Q: How can a nanobody grip a mostly helical surface where greasy side chains lie among polar and charged ones? The target is a Rickettsia protein containing an AsnC/Lrp ligand binding domain.

Target: MKKKENEQIYKTAFQGLSYIVIRFKKIDFDIILPFIKKFINLDKSCVHIYTDSFLVNIAIMIPELREKVIPFLKKTKSPYLKEIQALNH

Starting nanobody: DVQLVESGGGLVNPGGSLRLSCAASGRTSGRGPAGWFRQAPGKEREFVVAINWIGKTRDAVSLEGRFTISRDNAKNTVYLQINSLRPEDTAVYYCASYGMVTDEISPSEGYYDYWGQGTLVTVSS

Structure prediction before any mutation:
């Protein structure tokens, strides 16, 4: 049960943080950065999807963080990478 | 907050076709998964089809491909093409959207944050 419960906890955490980003258009990137680095290299299944979604929502909602997020979207091989890069130009 | 406005409902003959539109307006995004539910008289609201921002779709298996979804991201509008209409397709059709960008598309109505008022489709018998 540990692995499945951990995935659900991670899903809930990233969804909650994404909602905060969407609602308030703010996040302390320095505080979340160690969290992102920890999870970006985990299993490419469910955790990868939630980490990618969180990063994408930051890049959309907080333009000043977009350039900081793009290297991580490359690492996750985000299906949204092209659309996010287009927002810069 | 996001406002969703459906249009395109009406009375159609069996075998006909109809195109519904859902225009999103209001605060930010509108880039989350969006789609359609329907509620026939006396029945629970049921999932029809949804599409995410990059064009990935999920549909209810029972509808056998008669329902095609598309989206125009520049207009923040989602479309539902309904072909080969049958009397059992008579229902109020609701547009729904999720508040954040994600690749996951859920058929559960509790997943969706924003809802339109609905547009009535009537297929004569």
């Amino acid at each position: 049960m540990k692995k499945k419960e951990n995935e659900q906890i991670y899903k809930t955490a990233f969804q909650g943080l994404s909602y905060i980003v969407i609602r308030f258009k703010k996040i302390d990137f320095d505080i979340i950065l160690p969290f992102i680095k920890k999870f970006i290299n985990l299993d490419k299944s469910c955790v990868h999807i939630y980490t990618d979604s969180f990063l994408v929502n930051i890049a959309i909602m907080i333009p000043e963080l977009r350039e900081k997020v793009i290297p991580f979207l490359k690492k996750t091989k985000s299906p949204y990478l092209k659309e996010i890069q287009a927002l810069n130009h | 907050d996001v406002q969703l406005v459906e249009s395109g409902g009406g009375l159609v003959n069996p075998g006909g076709s109809l195109r519904l539109s859902c225009a999103a307006s209001g605060r930010t995004s509108g880039r989350g998964p969006a789609g359609w539910f329907r509620q026939a008289p006396g029945k629970e609201r049921e999932f029809v089809v949804a599409i995410n921002w990059i064009g990935k779709t999920r549909d209810a298996v029972s509808l056998e491909g008669r329902f095609t979804i598309s989206r125009d991201n520049a207009k923040n509008t989602v479309y539902l093409q309904i072909n080969s209409l049958r009397p059992e397709d008579t229902a109020v059709y609701y547009c729904a959207s999720y508040g954040m960008v994600t690749d996951e598309i859920s058929p559960s109505e509790g997943y969706y944050d924003y809802w339109g008022q609905g547009t009535l489709v009537t297929v004569s018998s």

A: It has to cover the nonpolar groups while giving the polar ones partners. Every structure and outcome here is computed, and none is measured. With each chain numbered sequentially, the binder's CDR3 sets M100 against the target's Q15, S18, Y19 and I22, and V101 against V56, I60 and Y80. In CDR2, W53 and I54 also meet target Y80. The best design so far serves as the reference for each trial.

Q: What do the binder mutations M100F and D113Y do together?

A: Predicted affinity decreases. Besides the contacts of M100, the reference has a hydrogen bond from D113 to target Y19, whereas the variant has no reliable pose. A rigid ring may fit less well than flexible methionine, but either mutation could be responsible.

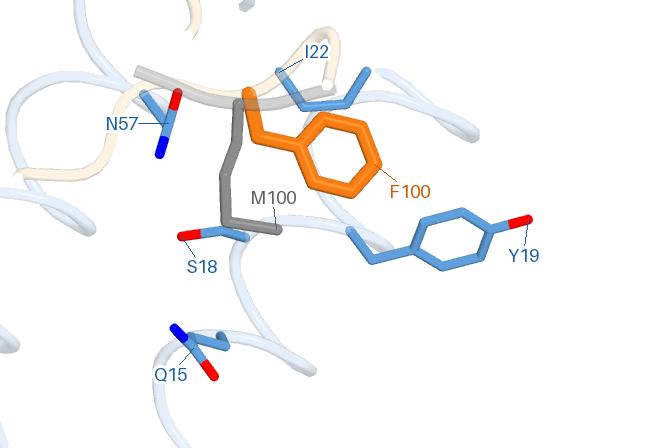
M100F beside target Q15, S18, Y19, I22 and N57, with the old side chain gray, the new one orange and target residues blue. These views use one predicted model apiece and draw its polar contacts as dashes; a bond that most other predictions lack is treated as absent in the text.

Q: And N52D with V101R?

A: The calculation disfavors the pair and cannot place the variant confidently. Binder N52 only grazes target Y80, but V101 occupies a nonpolar patch while its backbone hydrogen-bonds to target S53 and N57. Long, charged arginine probably suits that patch poorly.

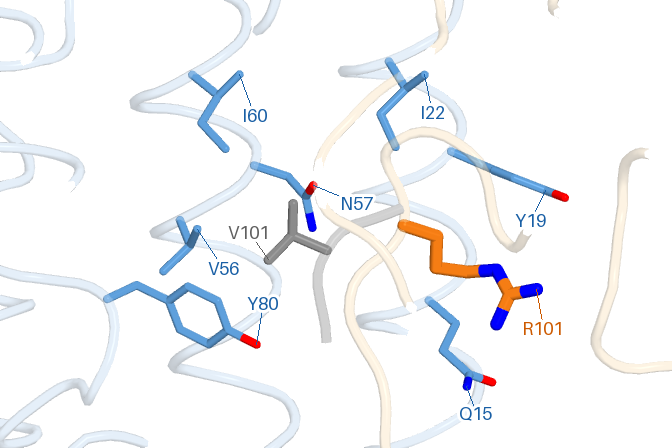
V101R, overlaid on the earlier pose, near target V56, N57, I60 and Y80.

Q: What about S108R, in CDR3?

A: It is predicted to be harmless, with no clear gain. Neither side chain keeps a contact with the target, so the starting design remains the reference.

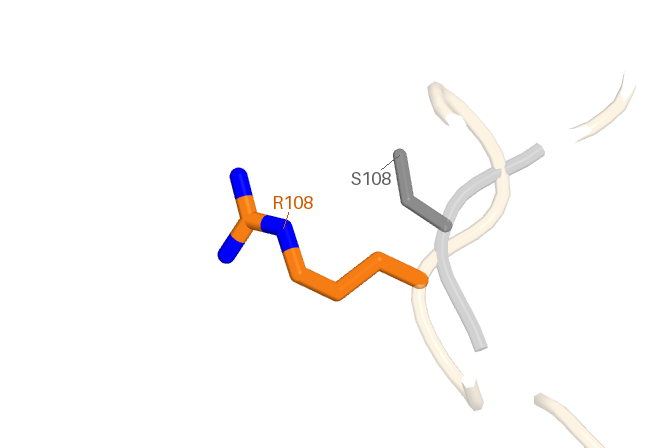
S108R, with no target residue near enough to draw.

Q: How does R31H with G99I fare?

A: This variant is predicted to bind more tightly and becomes the reference. In CDR1, histidine rests on target I60 as arginine did. In CDR3, glycine scarcely reached target I22, and isoleucine now packs against it. Covering that nonpolar side chain may explain the gain, which comes despite V101 losing its backbone bond to target S53.

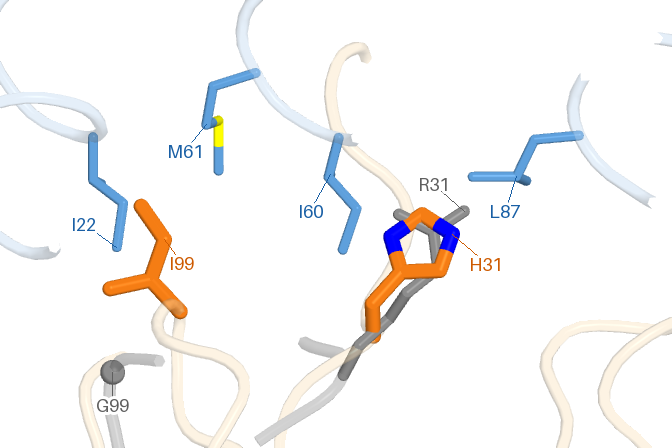
R31H and G99I with target I22, I60, M61 and L87.

Q: What happens with M100L and V101S?

A: Predicted affinity decreases sharply, and no dependable pose emerges. Serine lacks valine's nonpolar surface for target V56, I60 and Y80, and branched leucine may not follow methionine's path past Q15, S18 and I22. Their effects cannot be separated.

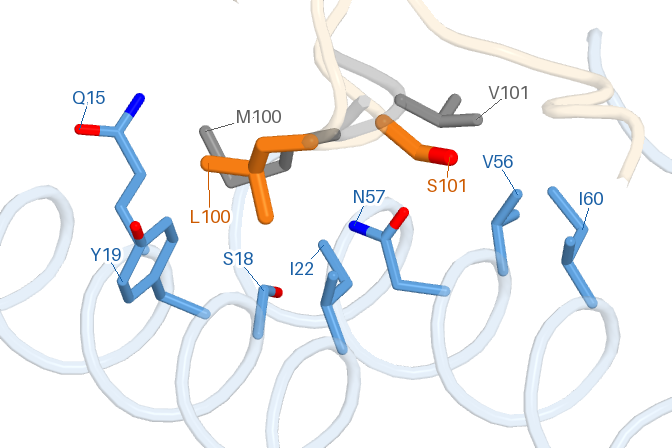
V101S and M100L, overlaid on the earlier pose, near target Q15, S18, I22, V56 and I60.

Q: And D103M, further along that loop?

A: It is predicted to be harmful. Aspartate only brushed target S53 and Y80, while methionine lies against P79 and Y80 and makes a backbone hydrogen bond to Y80. These added contacts do not explain the decline.

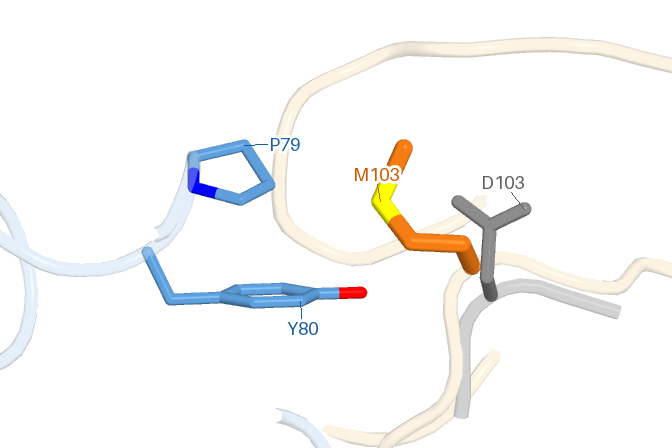
D103M beside target P79 and Y80.

Q: What of N52R and I54Q, in CDR2?

A: The variant is predicted to bind more weakly. Arginine loses asparagine's faint touch on target Y80, and glutamine keeps isoleucine's contact with P79 but not with Y80. Binder W53 also leaves target I60 and I84, and V101 leaves I60. The loss of nonpolar contact is a plausible cause.

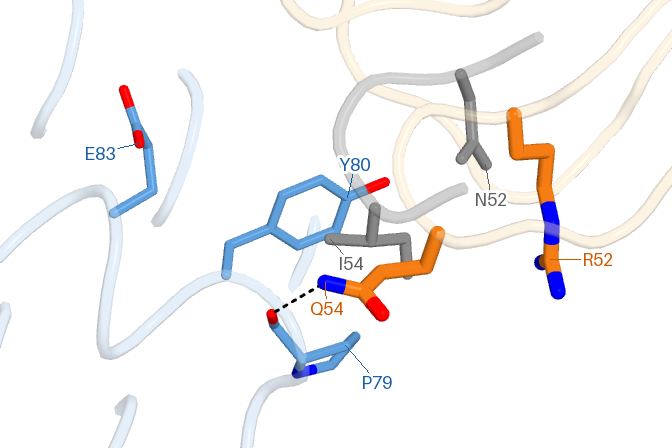
I54Q and N52R near target P79, Y80 and E83.

Q: How about W53L, between those positions?

A: The calculation favors it, and it joins the reference. Tryptophan spanned target I60, Y80, E83, I84 and L87. Leucine keeps only Y80 and E83, and binder V101 loses I60. A smaller side chain might let the loop settle more comfortably, though the contacts alone do not account for the gain.

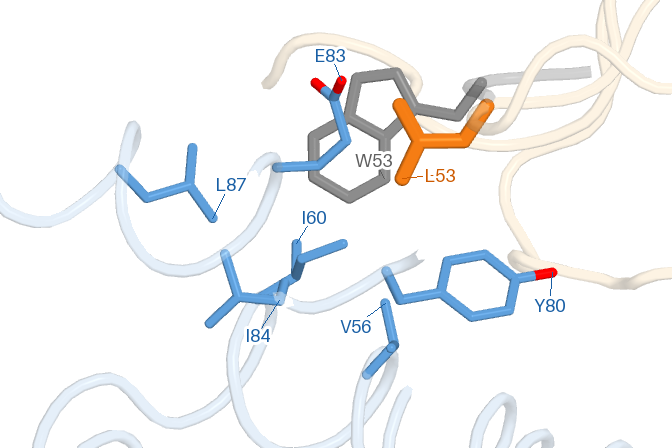
W53L among target I60, Y80, E83, I84 and L87.

Q: What comes of H31K with D103S?

A: Predicted affinity decreases. Lysine still meets target I60. Binder D103, which in this reference rests on target I49, gives way to a serine with a backbone bond to Y80 instead, and I99 loses a contact with target M61. As with methionine at 103, that backbone bond comes with no overall benefit.

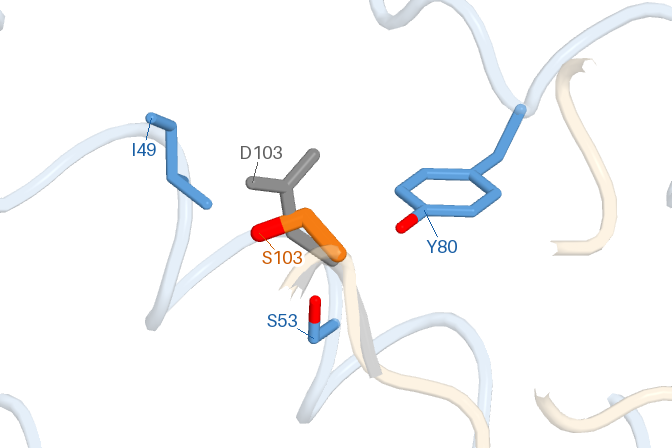
D103S near target I49, S53 and Y80.

Q: And Y98A with E104D?

A: Together they are predicted to be helpful, and both are carried forward. Binder position 98 has no lasting target contact either way. Aspartate preserves glutamate's salt bridge to target K11 but drops its hydrogen bond to Y50, and I99 loses M61. A shorter acid may hold the bridge with less flexibility, or alanine may alter the loop's shape.

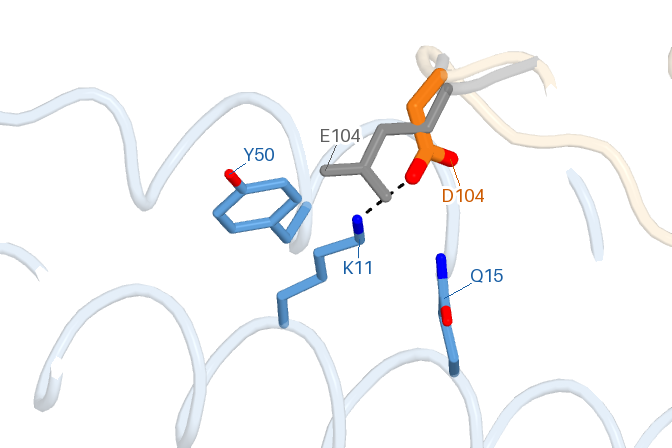
E104D with target K11, Q15 and Y50.

Q: What does V101R do by itself?

A: The variant is predicted to bind far more weakly, with no trustworthy pose. Valine sat against target V56 and Y80, its backbone bonded to N57. This isolates the mutation and suggests that the spot cannot accommodate a bulky, charged group.

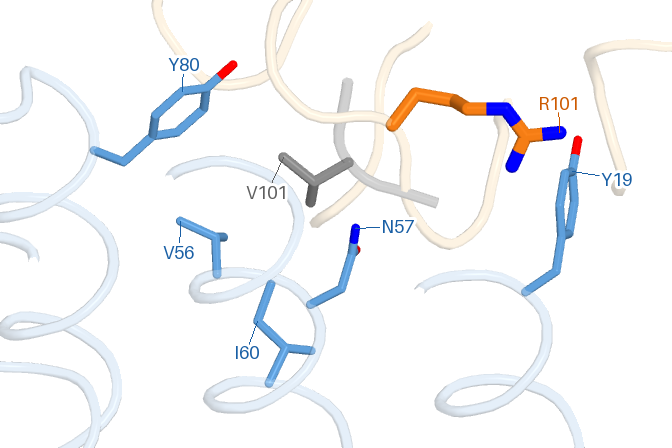
V101R, overlaid on the earlier pose, near target V56, N57, I60 and Y80.

Q: What about Y111I, in CDR3?

A: Predicted affinity is essentially unchanged, and the reference stays. Tyrosine only skimmed target Y19, so isoleucine gives up little by making no steady contact.

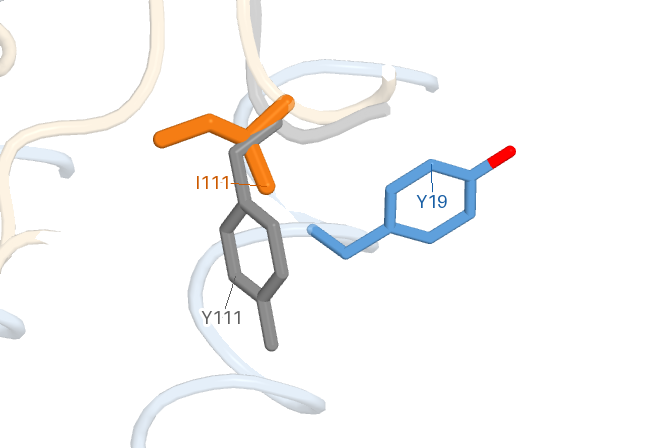
Y111I near target Y19.

Q: And N52D alone?

A: It is disfavored by the calculation. The light contact with target Y80 disappears, binder T102 loses its backbone bond to Y80, and D103 leaves I49, although framework N73 gains a contact with target E83. The new charge may unsettle the neighboring CDR3.

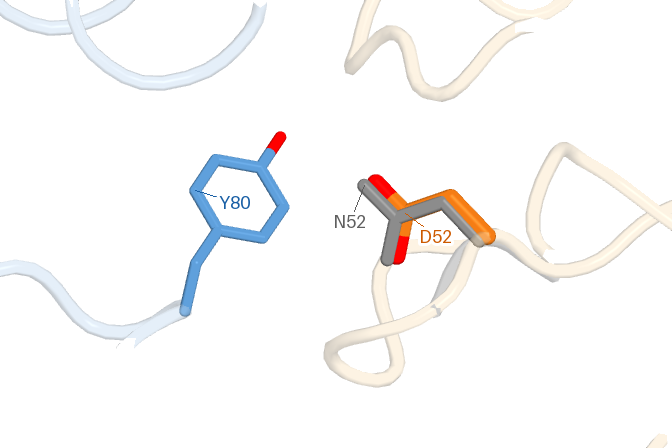
N52D near target Y80.

Q: How do H31R and A34S fare in CDR1?

A: The pair is predicted to be about neutral and is not kept. Arginine lies on target I60 just as histidine does, and position 34 makes no steady contact either way. Binder V101 gains packing against target N57, while T102 loses its bond to Y80. This hints that histidine contributed little to the earlier gain.

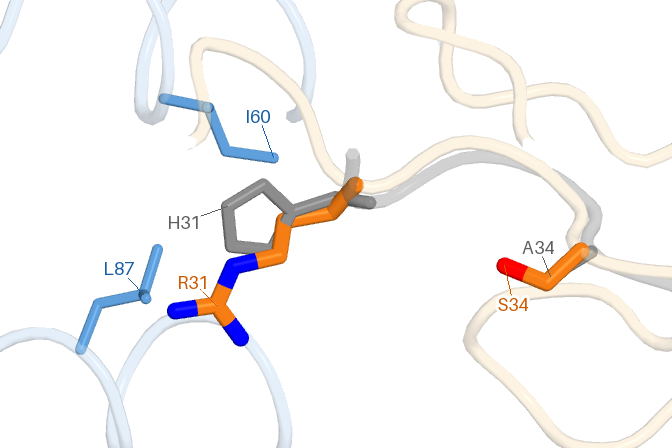
H31R and A34S with target I60 and L87.

Q: What about D103I with D104L?

A: The calculation strongly disfavors them and finds no convincing pose. The aspartates supplied a contact with target I49 and the salt bridge to K11. Leucine cannot pair with lysine's charge, a likely cost, though isoleucine may contribute too.

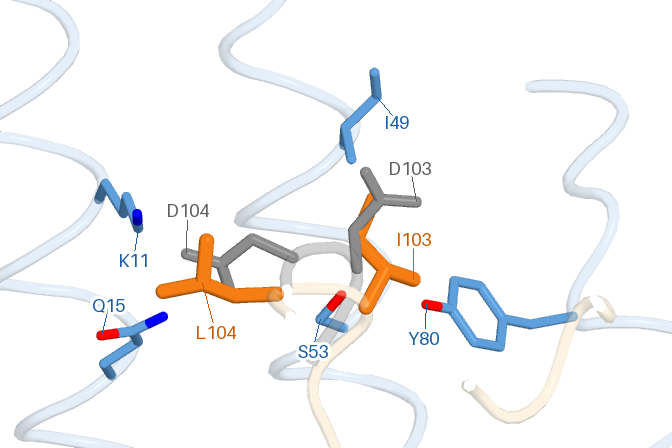
D103I and D104L, overlaid on the earlier pose, near target K11, Q15, I49, S53 and Y80.

Q: What happens with I99G?

A: It is predicted to be harmful, so isoleucine stays. Glycine hardly reaches target I22, and a new contact between binder T28 and target M61 does not compensate. This single reversal supports crediting I99 for the earlier gain alongside R31H.

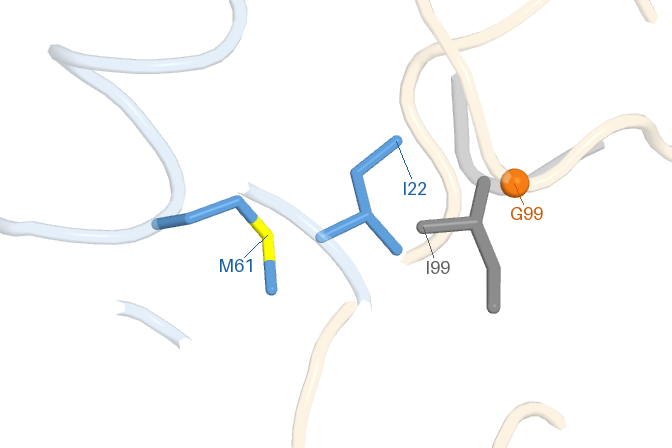
I99G near target I22 and M61.

Q: And N52M with T102N?

A: Predicted affinity decreases steeply, and the pose becomes uncertain. In the reference, N52 grazes target Y80 and the backbone of T102 hydrogen-bonds to it. Asparagine could in principle make the same backbone bond, so altered loop shape or crowding by methionine may be the cause.

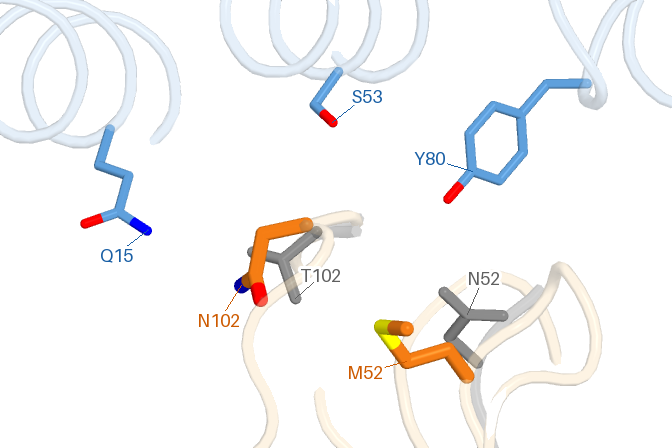
T102N and N52M near target Q15, S53 and Y80.

Q: Which design comes out best overall?

A: The one carrying R31H, W53L, Y98A, G99I and E104D. It is predicted to bind far more tightly than the start, with moderate confidence in the modelled interface.

Final nanobody: DVQLVESGGGLVNPGGSLRLSCAASGRTSGHGPAGWFRQAPGKEREFVVAINLIGKTRDAVSLEGRFTISRDNAKNTVYLQINSLRPEDTAVYYCASAIMVTDDISPSEGYYDYWGQGTLVTVSS

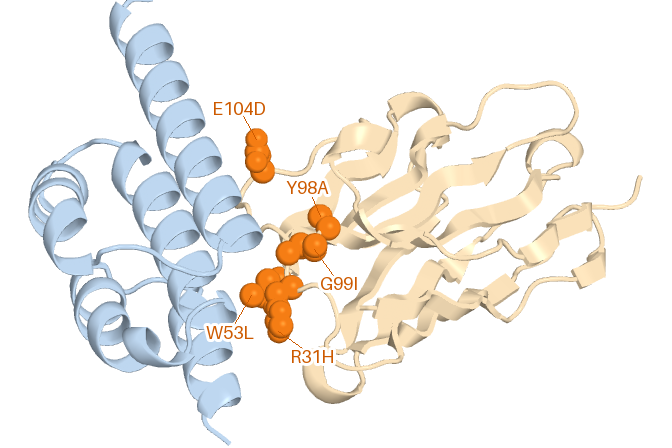
The final complex, with the target pale blue, the binder pale orange and side chains that differ from the start as orange spheres.

Q: What does this target want from a binder?

A: The predictions favor a CDR3 with a nonpolar core: I99 on target I22, M100 along Q15, S18, Y19 and I22, and compact V101 on V56 and Y80. Backbone bonds from V101 to target N57 and from T102 to Y80 accompany it, followed by D103 against I49 and an acid at 104 for K11. In CDR2, they favor neutral N52, leucine over tryptophan at 53, and nonpolar I54 against P79 and Y80. Evidence for positions 54, 100, 102 and 104 comes only from paired mutations.

Binder positions 31, 108 and 111 appear more tolerant. The calculations argue against arginine at 101, glycine at 99, aspartate at 52, methionine at 103, and replacing both acids at 103 and 104 with greasy side chains.